A protein surface that mixes greasy side chains with exposed backbone and charged loops poses an awkward chemical problem: a binder has to cover the nonpolar parts while giving any polar group it buries a substitute for water. The site considered here, on an ABC-type xenobiotic transporter, was such a surface.

Target sequence: MTIAINAQGLRKRYGDVQAVDGVDLEVAEGEFFGILGPNGAGKTTTMEMIEGLREPDEGSAELLGVKSWPRDRGLLRRIGVQLQASAFFEKLTAREQIHTFGSLYGVSPERADEMLATVGLTDKAGTREDKLSGGQAQRLSIACALVHDPELVFLDEPTTGLDPQARRNLWDLLREINDAGRTVVLTTHYMDEAETLCDRVAVMDAGKVLKVGPPRELIAELGVESLEDVFLRLTGREYRE

Starting minibinder, 69 residues: SEEIKKLIEELKQAVKEGDPEKLIKKIKETLKKLFKYGYEAAKEALKYLNEDLDISVYEIKLIMVLVKQ

In silico complex, binder last:
Amino acid sequence: MTIAINAQGLRKRYGDVQAVDGVDLEVAEGEFFGILGPNGAGKTTTMEMIEGLREPDEGSAELLGVKSWPRDRGLLRRIGVQLQASAFFEKLTAREQIHTFGSLYGVSPERADEMLATVGLTDKAGTREDKLSGGQAQRLSIACALVHDPELVFLDEPTTGLDPQARRNLWDLLREINDAGRTVVLTTHYMDEAETLCDRVAVMDAGKVLKVGPPRELIAELGVESLEDVFLRLTGREYRE
Amino acid sequence: SEEIKKLIEELKQAVKEGDPEKLIKKIKETLKKLFKYGYEAAKEALKYLNEDLDISVYEIKLIMVLVKQ
């Protein structure tokens, strides 16, 4: 078993708020891993420290055997990070966007066009980014994160704001990306998303990882019926509160 | 693309002056302006930032998010 991510003792404080409070995580190569929890649980800050966007106050993370902080240009070519769609150039078409970013990695126009096809946007290749639906813009964002064929991909809340059909369509795409052999890590507050997509999840609350494991095993271990119930049991929260 | 050539020349001048704060400011201004320009301008400017200034694609994307706001 080869480890794609090894994070140890990650901590991050903002003023009086300890946003991440001693997080350890391991993710295997080829795994679909979820960081699951409510907004404010520390998911985004944890992922940002792991992927090299944010310096940890304590601890460290290694990606593919290389420390993520300080940022290493060689490592960054081997990972893909989905940024918000608003980072696209508004006057460029979907094809122009992916050709532009692909060319910076030395990716041929033909390969960039293949990635558009992979995410189902060939018929929208000539459409300006600002004319795409929310789901189409999200698929383009993922295509740009993948155009250089990274070994490891990070997705921050990738289905938030999508209608139910667009969300399920994106789930299919994410599964295909992982089935092709890539390691995928996502954050989500949607328990059904994690149950459907992830091989293992880290359940987070209040800056800490409460439990790590396959969704079905966590559900069975606690004698409940869903990851939502796992979360409620681990946090001691009453339904009425 | 004449506006992009001027921006690239301003970036080159900031590099020659050796003032890191001025260079960082010009990089942000360039990326902010690129949101309004077309494909050839964006490609030319991003290539310069990536290849000549050794700014990774990841860092370019991050700066784009910060200045888009």
């Amino acid at each position: 078993m080869t480890i794609a991510i090894n994070a140890q003792g990650l901590r991050k404080r903002y003023g009086d708020v300890q946003a991440v409070d001693g997080v350890d995580l391991e993710v295997a190569e080829g795994e679909f891993f979820g960081i699951l929890g409510p907004n404010g649980a520390g998911k985004t800050t944890t992922m940002e420290m792991i992927e090299g966007l944010r310096e940890p106050d304590e601890g460290s993370a290694e990606l593919l055997g290389v420390k993520s902080w300080p940022r290493d240009r060689g490592l960054l070519r081997r990972i893909g990070v989905q940024l918000q769609a608003s980072a696209f150039f508004e006057k460029l078409t979907a094809r122009e966007q992916i050709h532009t970013f692909g060319s910076l990695y030395g990716v041929s126009p033909e390969r960039a066009d293949e990635m558009l096809a992979t995410v189902g946007l060939t018929d929208k290749a000539g459409t300006r980014e600002d004319k795409l639906s929310g789901g189409q813009a999200q698929r383009l964002s993922i295509a740009c994160a993948l155009v250089h064929d990274p070994e490891l991909v990070f997705l921050d809340e990738p289905t938030t704001g999508l209608d139910p059909q667009a969300r399920r369509n994106l789930w299919d795409l994410l599964r295909e990306i992982n089935d092709a052999g890539r390691t995928v890590v996502l954050t989500t507050h949607y328990m059904d998303e994690a149950e459907t997509l992830c091989d293992r999840v880290a359940v987070m609350d209040a800056g800490k990882v409460l439990k790590v494991g396959p969704p079905r095993e966590l559900i069975a271990e606690l004698g409940v019926e869903s990851l939502e119930d796992v979360f409620l049991r681990l946090t001691g929260r009453e339904y009425r509160e | 693309s004449e506006e992009i050539k001027k921006l690239i020349e301003e970036l080159k001048q900031a590099v020659k002056e050796g003032d890191p704060e001025k260079l960082i400011k010009k990089i942000k201004e360039t990326l902010k302006k690129l949101f309004k320009y077309g494909y050839e301008a964006a490609k030319e400017a991003l290539k310069y930032l990536n290849e000549d200034l050794d700014i990774s694609v990841y860092e370019i994307k991050l700066i784009m998010v910060l200045v888009k706001q």

All structures and outcomes below are unverified predictions from a structural model, not measurements.

At the start, binder L34, F35, L46 and M64 gathered around target F89. The binder's fourth helix lay across target L53, V81, A87 and F101, while binder D54 and E59 formed salt bridges with target R73 and R71, respectively. Each design made substitutions in the best binder so far, the incumbent, and was compared with it.

The first design combined D54Y, I55Y and K68R, and the predicted call was reduced binding. In the binder's loop, D54 had paired with target R73 and I55 had grazed it, while K68 on the fourth helix had only brushed target S86 and F88. The variant could not be placed reliably. Losing the salt bridge was a plausible cause, though no substitution was isolated.

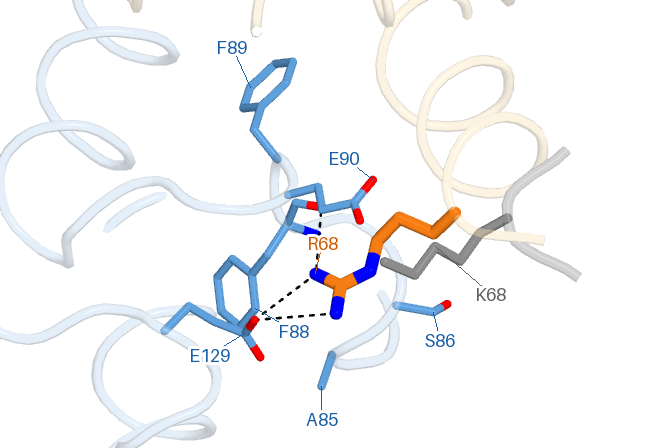
K68R, with the old side chain gray, the new one orange, and target residues including S86, F88 and E90 blue. Dashes in these pictures mark polar contacts in a single prediction; the description keeps to bonds found in a majority of the models.

L62R, on the fourth helix, was annotated as enhancing predicted affinity. Leucine had simply rested against target L53. Arginine donated a hydrogen bond to that residue's backbone and packed against target L83. Its long stem and polar tip apparently gained enough to offset the nearby positive charge of target R54. This design became the incumbent.

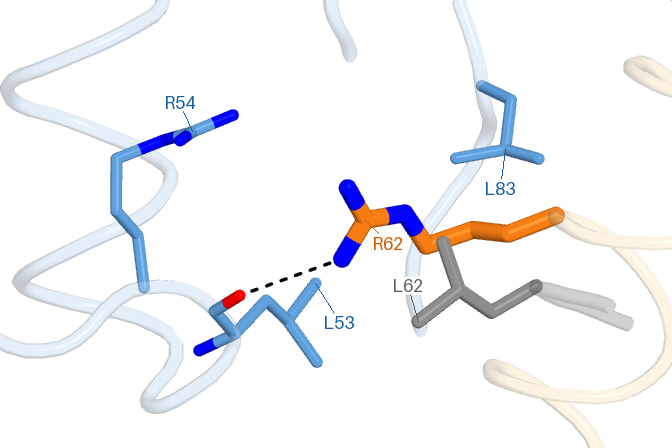
L62R beside target L53, R54 and L83.

Set against the incumbent, the design with L46N, D54Y and V65E was far inferior in modelled binding. Binder L46 had covered target F89 and L104, V65 had met target A85 and A87, and D54 had bridged target R71 and R73. No dependable pose emerged. Making nonpolar contacts polar while removing salt bridges could have hurt in several ways.

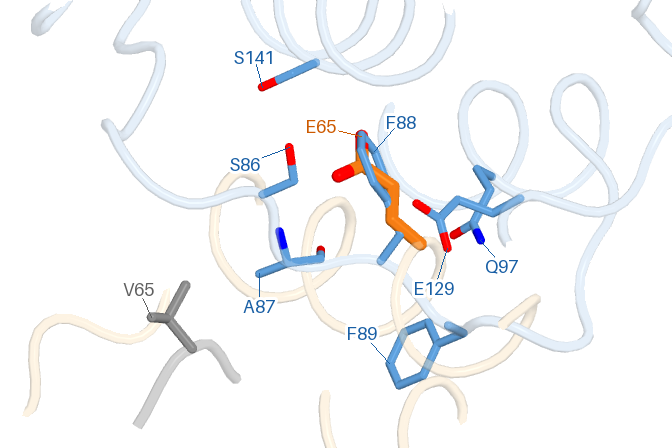
V65E laid onto the earlier design's pose, near target S86, A87 and F88.

In the presence of I60V alone, predicted binding was greatly diminished. Binder I60, on the fourth helix, had scarcely reached target L104, yet removing one methyl group left no credible complex. The contacts did not explain this; isoleucine may have supported the binder's own helix packing.

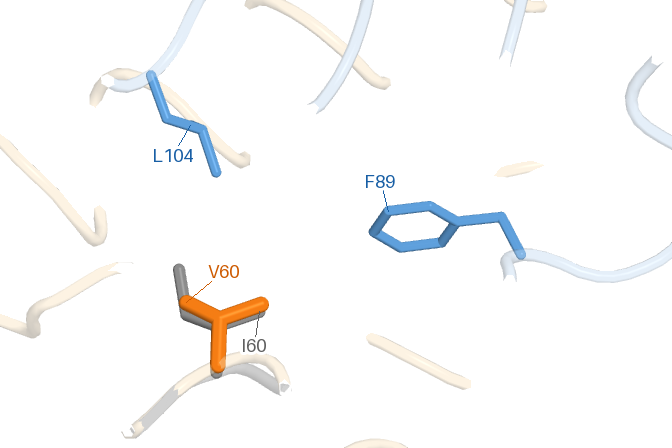
I60V with target F89 and L104.

For Y39F, Y58Q and L66Q together, the computed binding outlook was positive. On the third helix, F39 kept the tyrosine's contacts with target L92 and E96 and added H99 and T100. On the fourth, Q58 still lay against target L53 and V81 and also reached L76. Binder position 66 had no lasting contact before or after. Shedding a hydroxyl at 39 or a rigid ring at 58 may have eased the fit, but the credit could not be divided. All three were carried forward.

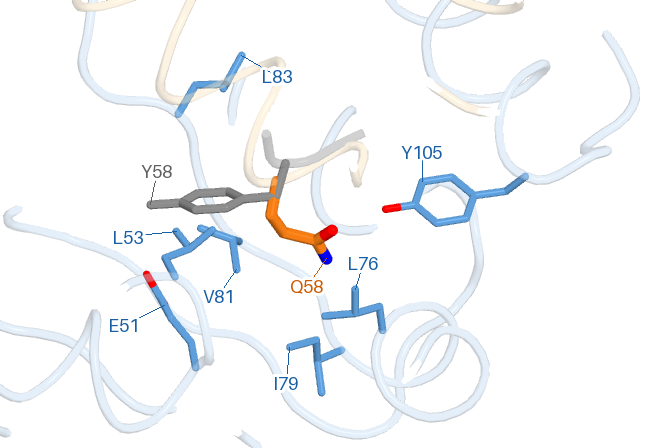
Y58Q among target L53, L76, I79, V81 and Y105.

With L46R, Q58F and V65K, engagement with the target was predicted to fade sharply. Binder L46 had packed against target F89 and L104, Q58 had sat by target L53, L76 and V81, and V65 had skimmed target A87. The variant found no trustworthy placement. Since tyrosine had been accommodated at 58, the new charges facing nonpolar surface seemed likelier culprits than the ring.

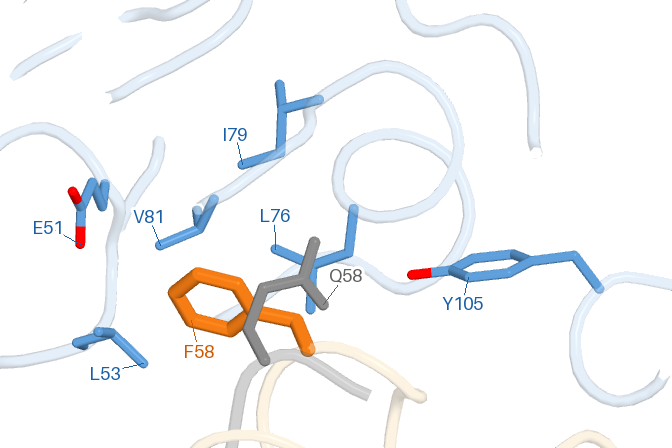
Q58F among target L53, L76, V81 and Y105.

Next came M64Q, on the fourth helix, and the predicted call was enhanced binding. Methionine had touched target A87, F89 and F101. Glutamine gave up F101, kept the others and hydrogen-bonded to the backbone of target F88. Binder K68 also gained hydrogen bonds to target S86 and the F88 backbone, and binder K61 settled against target A87. A side chain of similar length with an amide tip seemed to suit this loop's available backbone. The incumbent now carried Q64.

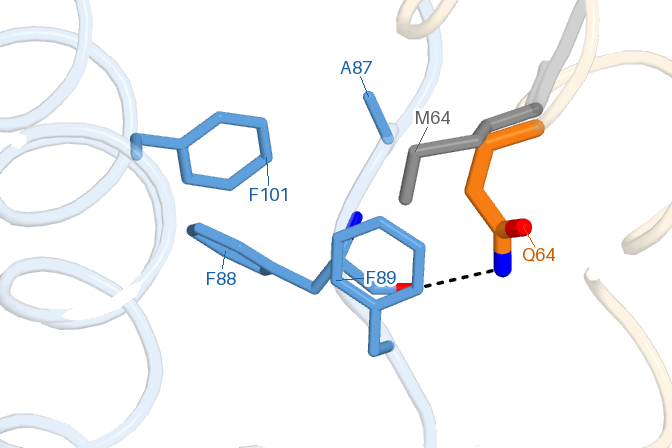
M64Q with target A87, F88, F89 and F101.

Q58W was annotated as strongly reducing predicted affinity. Glutamine had nestled against target V81, whereas tryptophan yielded no reliable pose. Its double ring was probably too bulky for a space that had accepted tyrosine and glutamine.

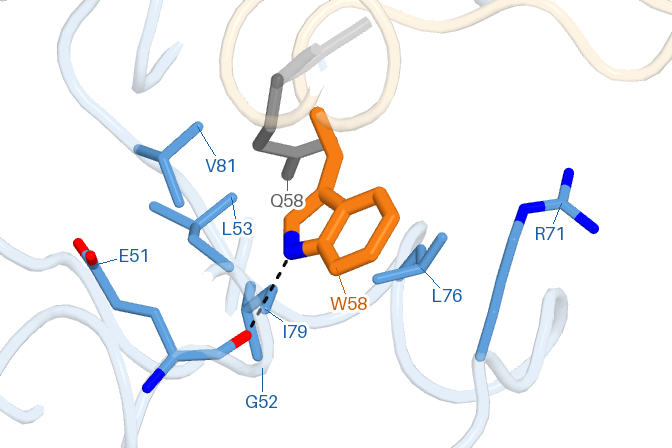
Q58W near target L53, L76, I79 and V81.

The design bearing F35A, D54G and K61P was compared with the incumbent, and its computed binding was far inferior. Binder F35 had only grazed target E90, but D54 had held target R71 and R73, and K61 had bonded to the target V81 backbone while lying on A87 and F101. No convincing complex remained. Proline lacks a backbone amide hydrogen and may have distorted the fourth helix, compounding the loss of the salt bridges.

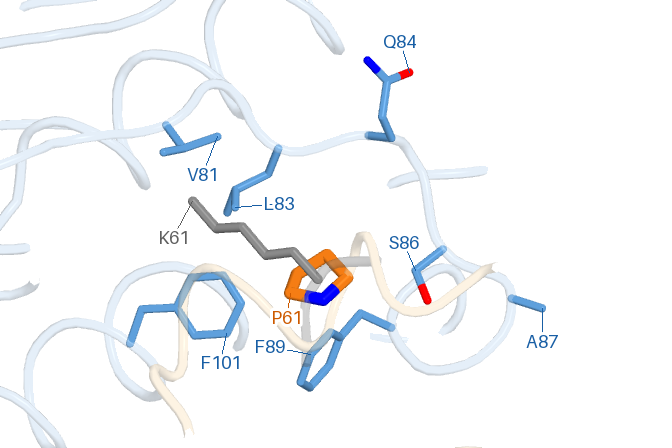
K61P near target V81, A87 and F101.

With L46I, I55M and R62F present, modelled binding appeared much diminished. I46 retained the leucine's contacts with target F89 and L104. M55 made a backbone hydrogen bond to target R73, while binder N50 lost its own. F62 packed against target E48, L53 and L83 but could not reproduce arginine's bond to the L53 backbone. That loss may have mattered, although the other substitutions could have shared the blame.

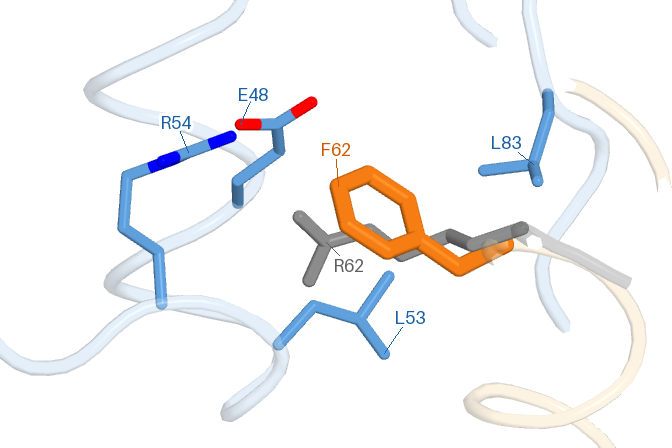
R62F with target E48, L53, R54 and L83.

The predicted binding outlook for I55E was strongly negative. This loop isoleucine had made only glancing contact with target R71, and the glutamate variant could not be positioned with confidence. An acid near arginines might look attractive, so the contacts offered no explanation. Crowding another negative charge near binder D54 and E59 was one possibility.

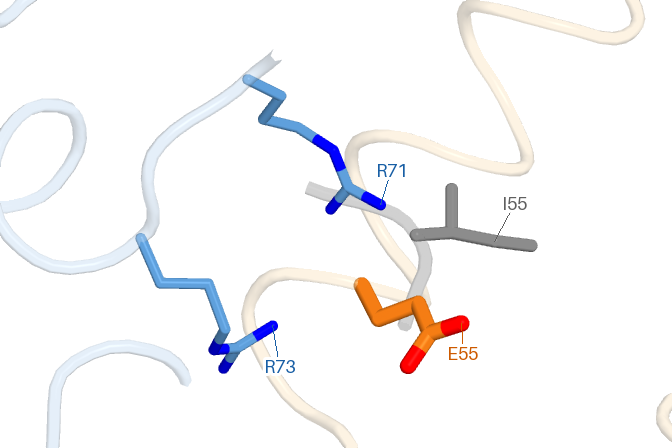
I55E laid onto the earlier design's pose, beside target R71 and R73.

Engagement was expected to fall steeply with L46V, N50E and Q64H. The incumbent had used L46 to cover target F89 and L104, N50 for a backbone hydrogen bond with target R73, and Q64 to bond with the target F88 backbone. The variant had no well-defined pose. Valine's shorter reach and histidine's different bonding geometry were both candidate causes.

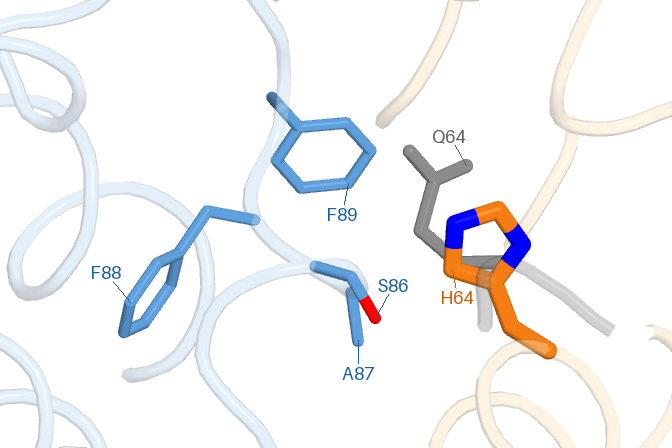
Q64H with target S86, A87, F88 and F89.

For F35Y, F39L and K61E, the predicted call was reduced binding. Y35 reached target F89, where phenylalanine had merely brushed E90, and L39 kept target E96 but exchanged H99 for L92. E61 preserved the packing on target A87 and F101 but lost lysine's hydrogen bond to the V81 backbone, which a carboxylate cannot donate. That may have contributed, and a new salt bridge between binder R62 and target E48 did not rescue the design.

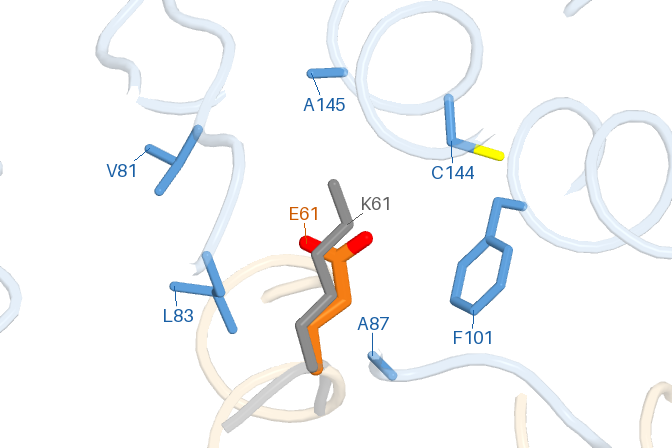
K61E among target V81, A87, F101 and C144.

A14I, A42T and K47N were jointly annotated as enhancing predicted affinity. On the third helix, T42 reached target F89, where alanine had lacked a steady contact. N47 hydrogen-bonded to target S103, which lysine had hardly touched. Position 14, on the first helix, stayed out of contact, and binder Q58 gained a hydrogen bond to target Y105. The third-helix changes offered the most direct explanation, though neither was tested alone. All three entered the incumbent.

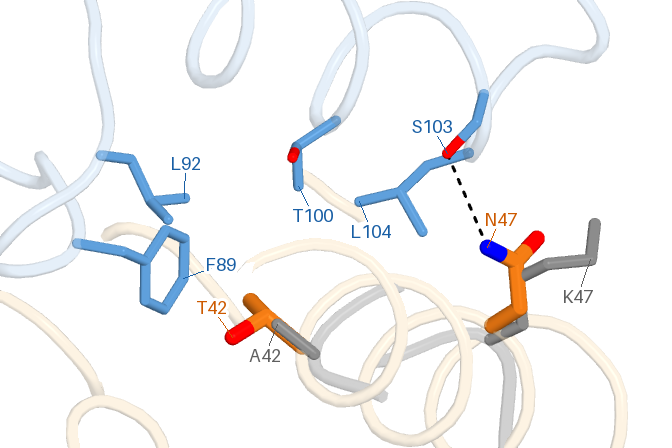
K47N and A42T with target F89, L92, T100, S103 and L104.

Set against this incumbent, the design with Y37V, K43V and N50V was inferior in predicted binding. Position 37, on the second helix, remained off the interface. V43 met target T100 as lysine had, and V50 packed against target L104, which asparagine had only skimmed. These contacts did not account for the decline.

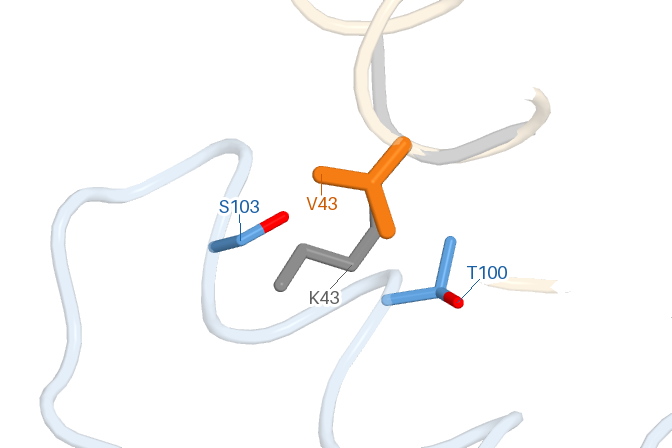
K43V beside target T100 and S103.

In the presence of F35A, K43V and N50V, modelled binding appeared essentially unaffected. The valines again met target T100 and L104, while alanine reduced the packing of binder position 35 on target K91 to a light touch. That ring seemed dispensable here, and the incumbent stayed.

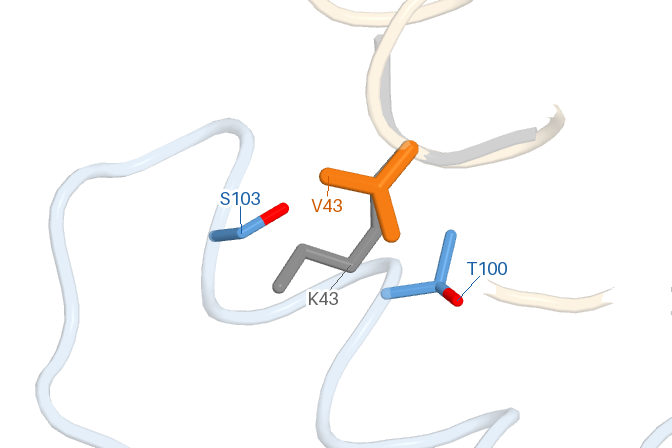
K43V with target T100 and S103.

With I27V, F35A and Y37V, all on the second helix, engagement was predicted to remain about steady. Position 27 stayed out of contact, A35 again loosened its hold on target K91, and V37 just reached that lysine. Binder L31 gained packing on target F89, while binder E59 lost its salt bridge to target R71. Because Y37V was tolerated here, the earlier decline probably depended on the combination. None of these substitutions was kept.

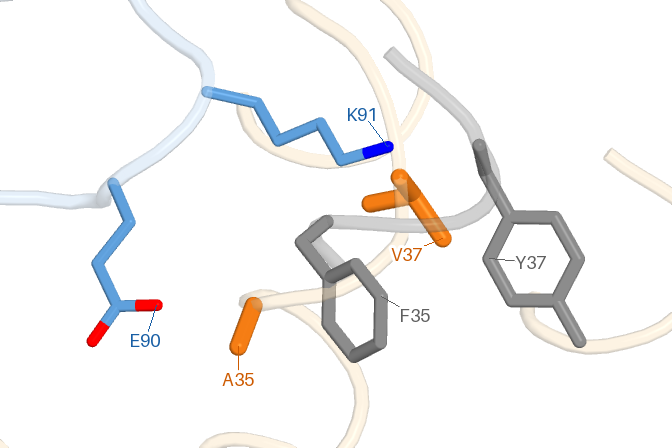
F35A and Y37V beside target E90 and K91.

The best design overall carried A14I, Y39F, A42T, K47N, Y58Q, L62R, M64Q and L66Q, and its predicted binding was far better than that of the start.

Final sequence: SEEIKKLIEELKQIVKEGDPEKLIKKIKETLKKLFKYGFEATKEALNYLNEDLDISVQEIKRIQVQVKQ

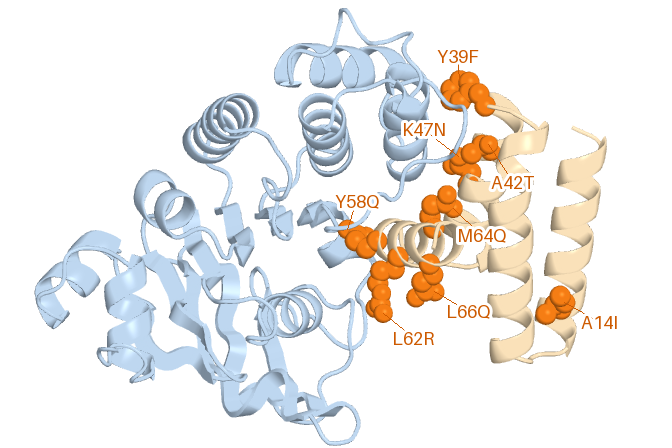
The whole final complex, with the target pale blue, the binder pale orange and the side chains that differ from the start as orange spheres.

For this target, the predictions favored a fourth helix whose side chains packed with their stems and hydrogen-bonded to target backbone with their tips. The clearest evidence came from the single substitutions that placed binder R62 against target L53 and Q64 against target F88. Binder Q58 bonded likewise to target L76 and I79, K61 to target V81, and K68 to target F88. Around these, the favored arrangement had binder L34, T42 and L46 covering target F89, nonpolar V57 on target L104 and Y105, and V65 on target A85 and A87. It also set binder F39 against target E96 and H99, the N47 amide by target S103, and acidic D54 by target R73.

The predictions argued directly against tryptophan at binder position 58, glutamate at 55 and shortening I60, even though the last two positions hardly met the target. Less certainly, because these changes came in groups, they disfavored replacing binder L46 or D54, putting a charge at 65, and giving up the hydrogen-bond donors at 61 and 62.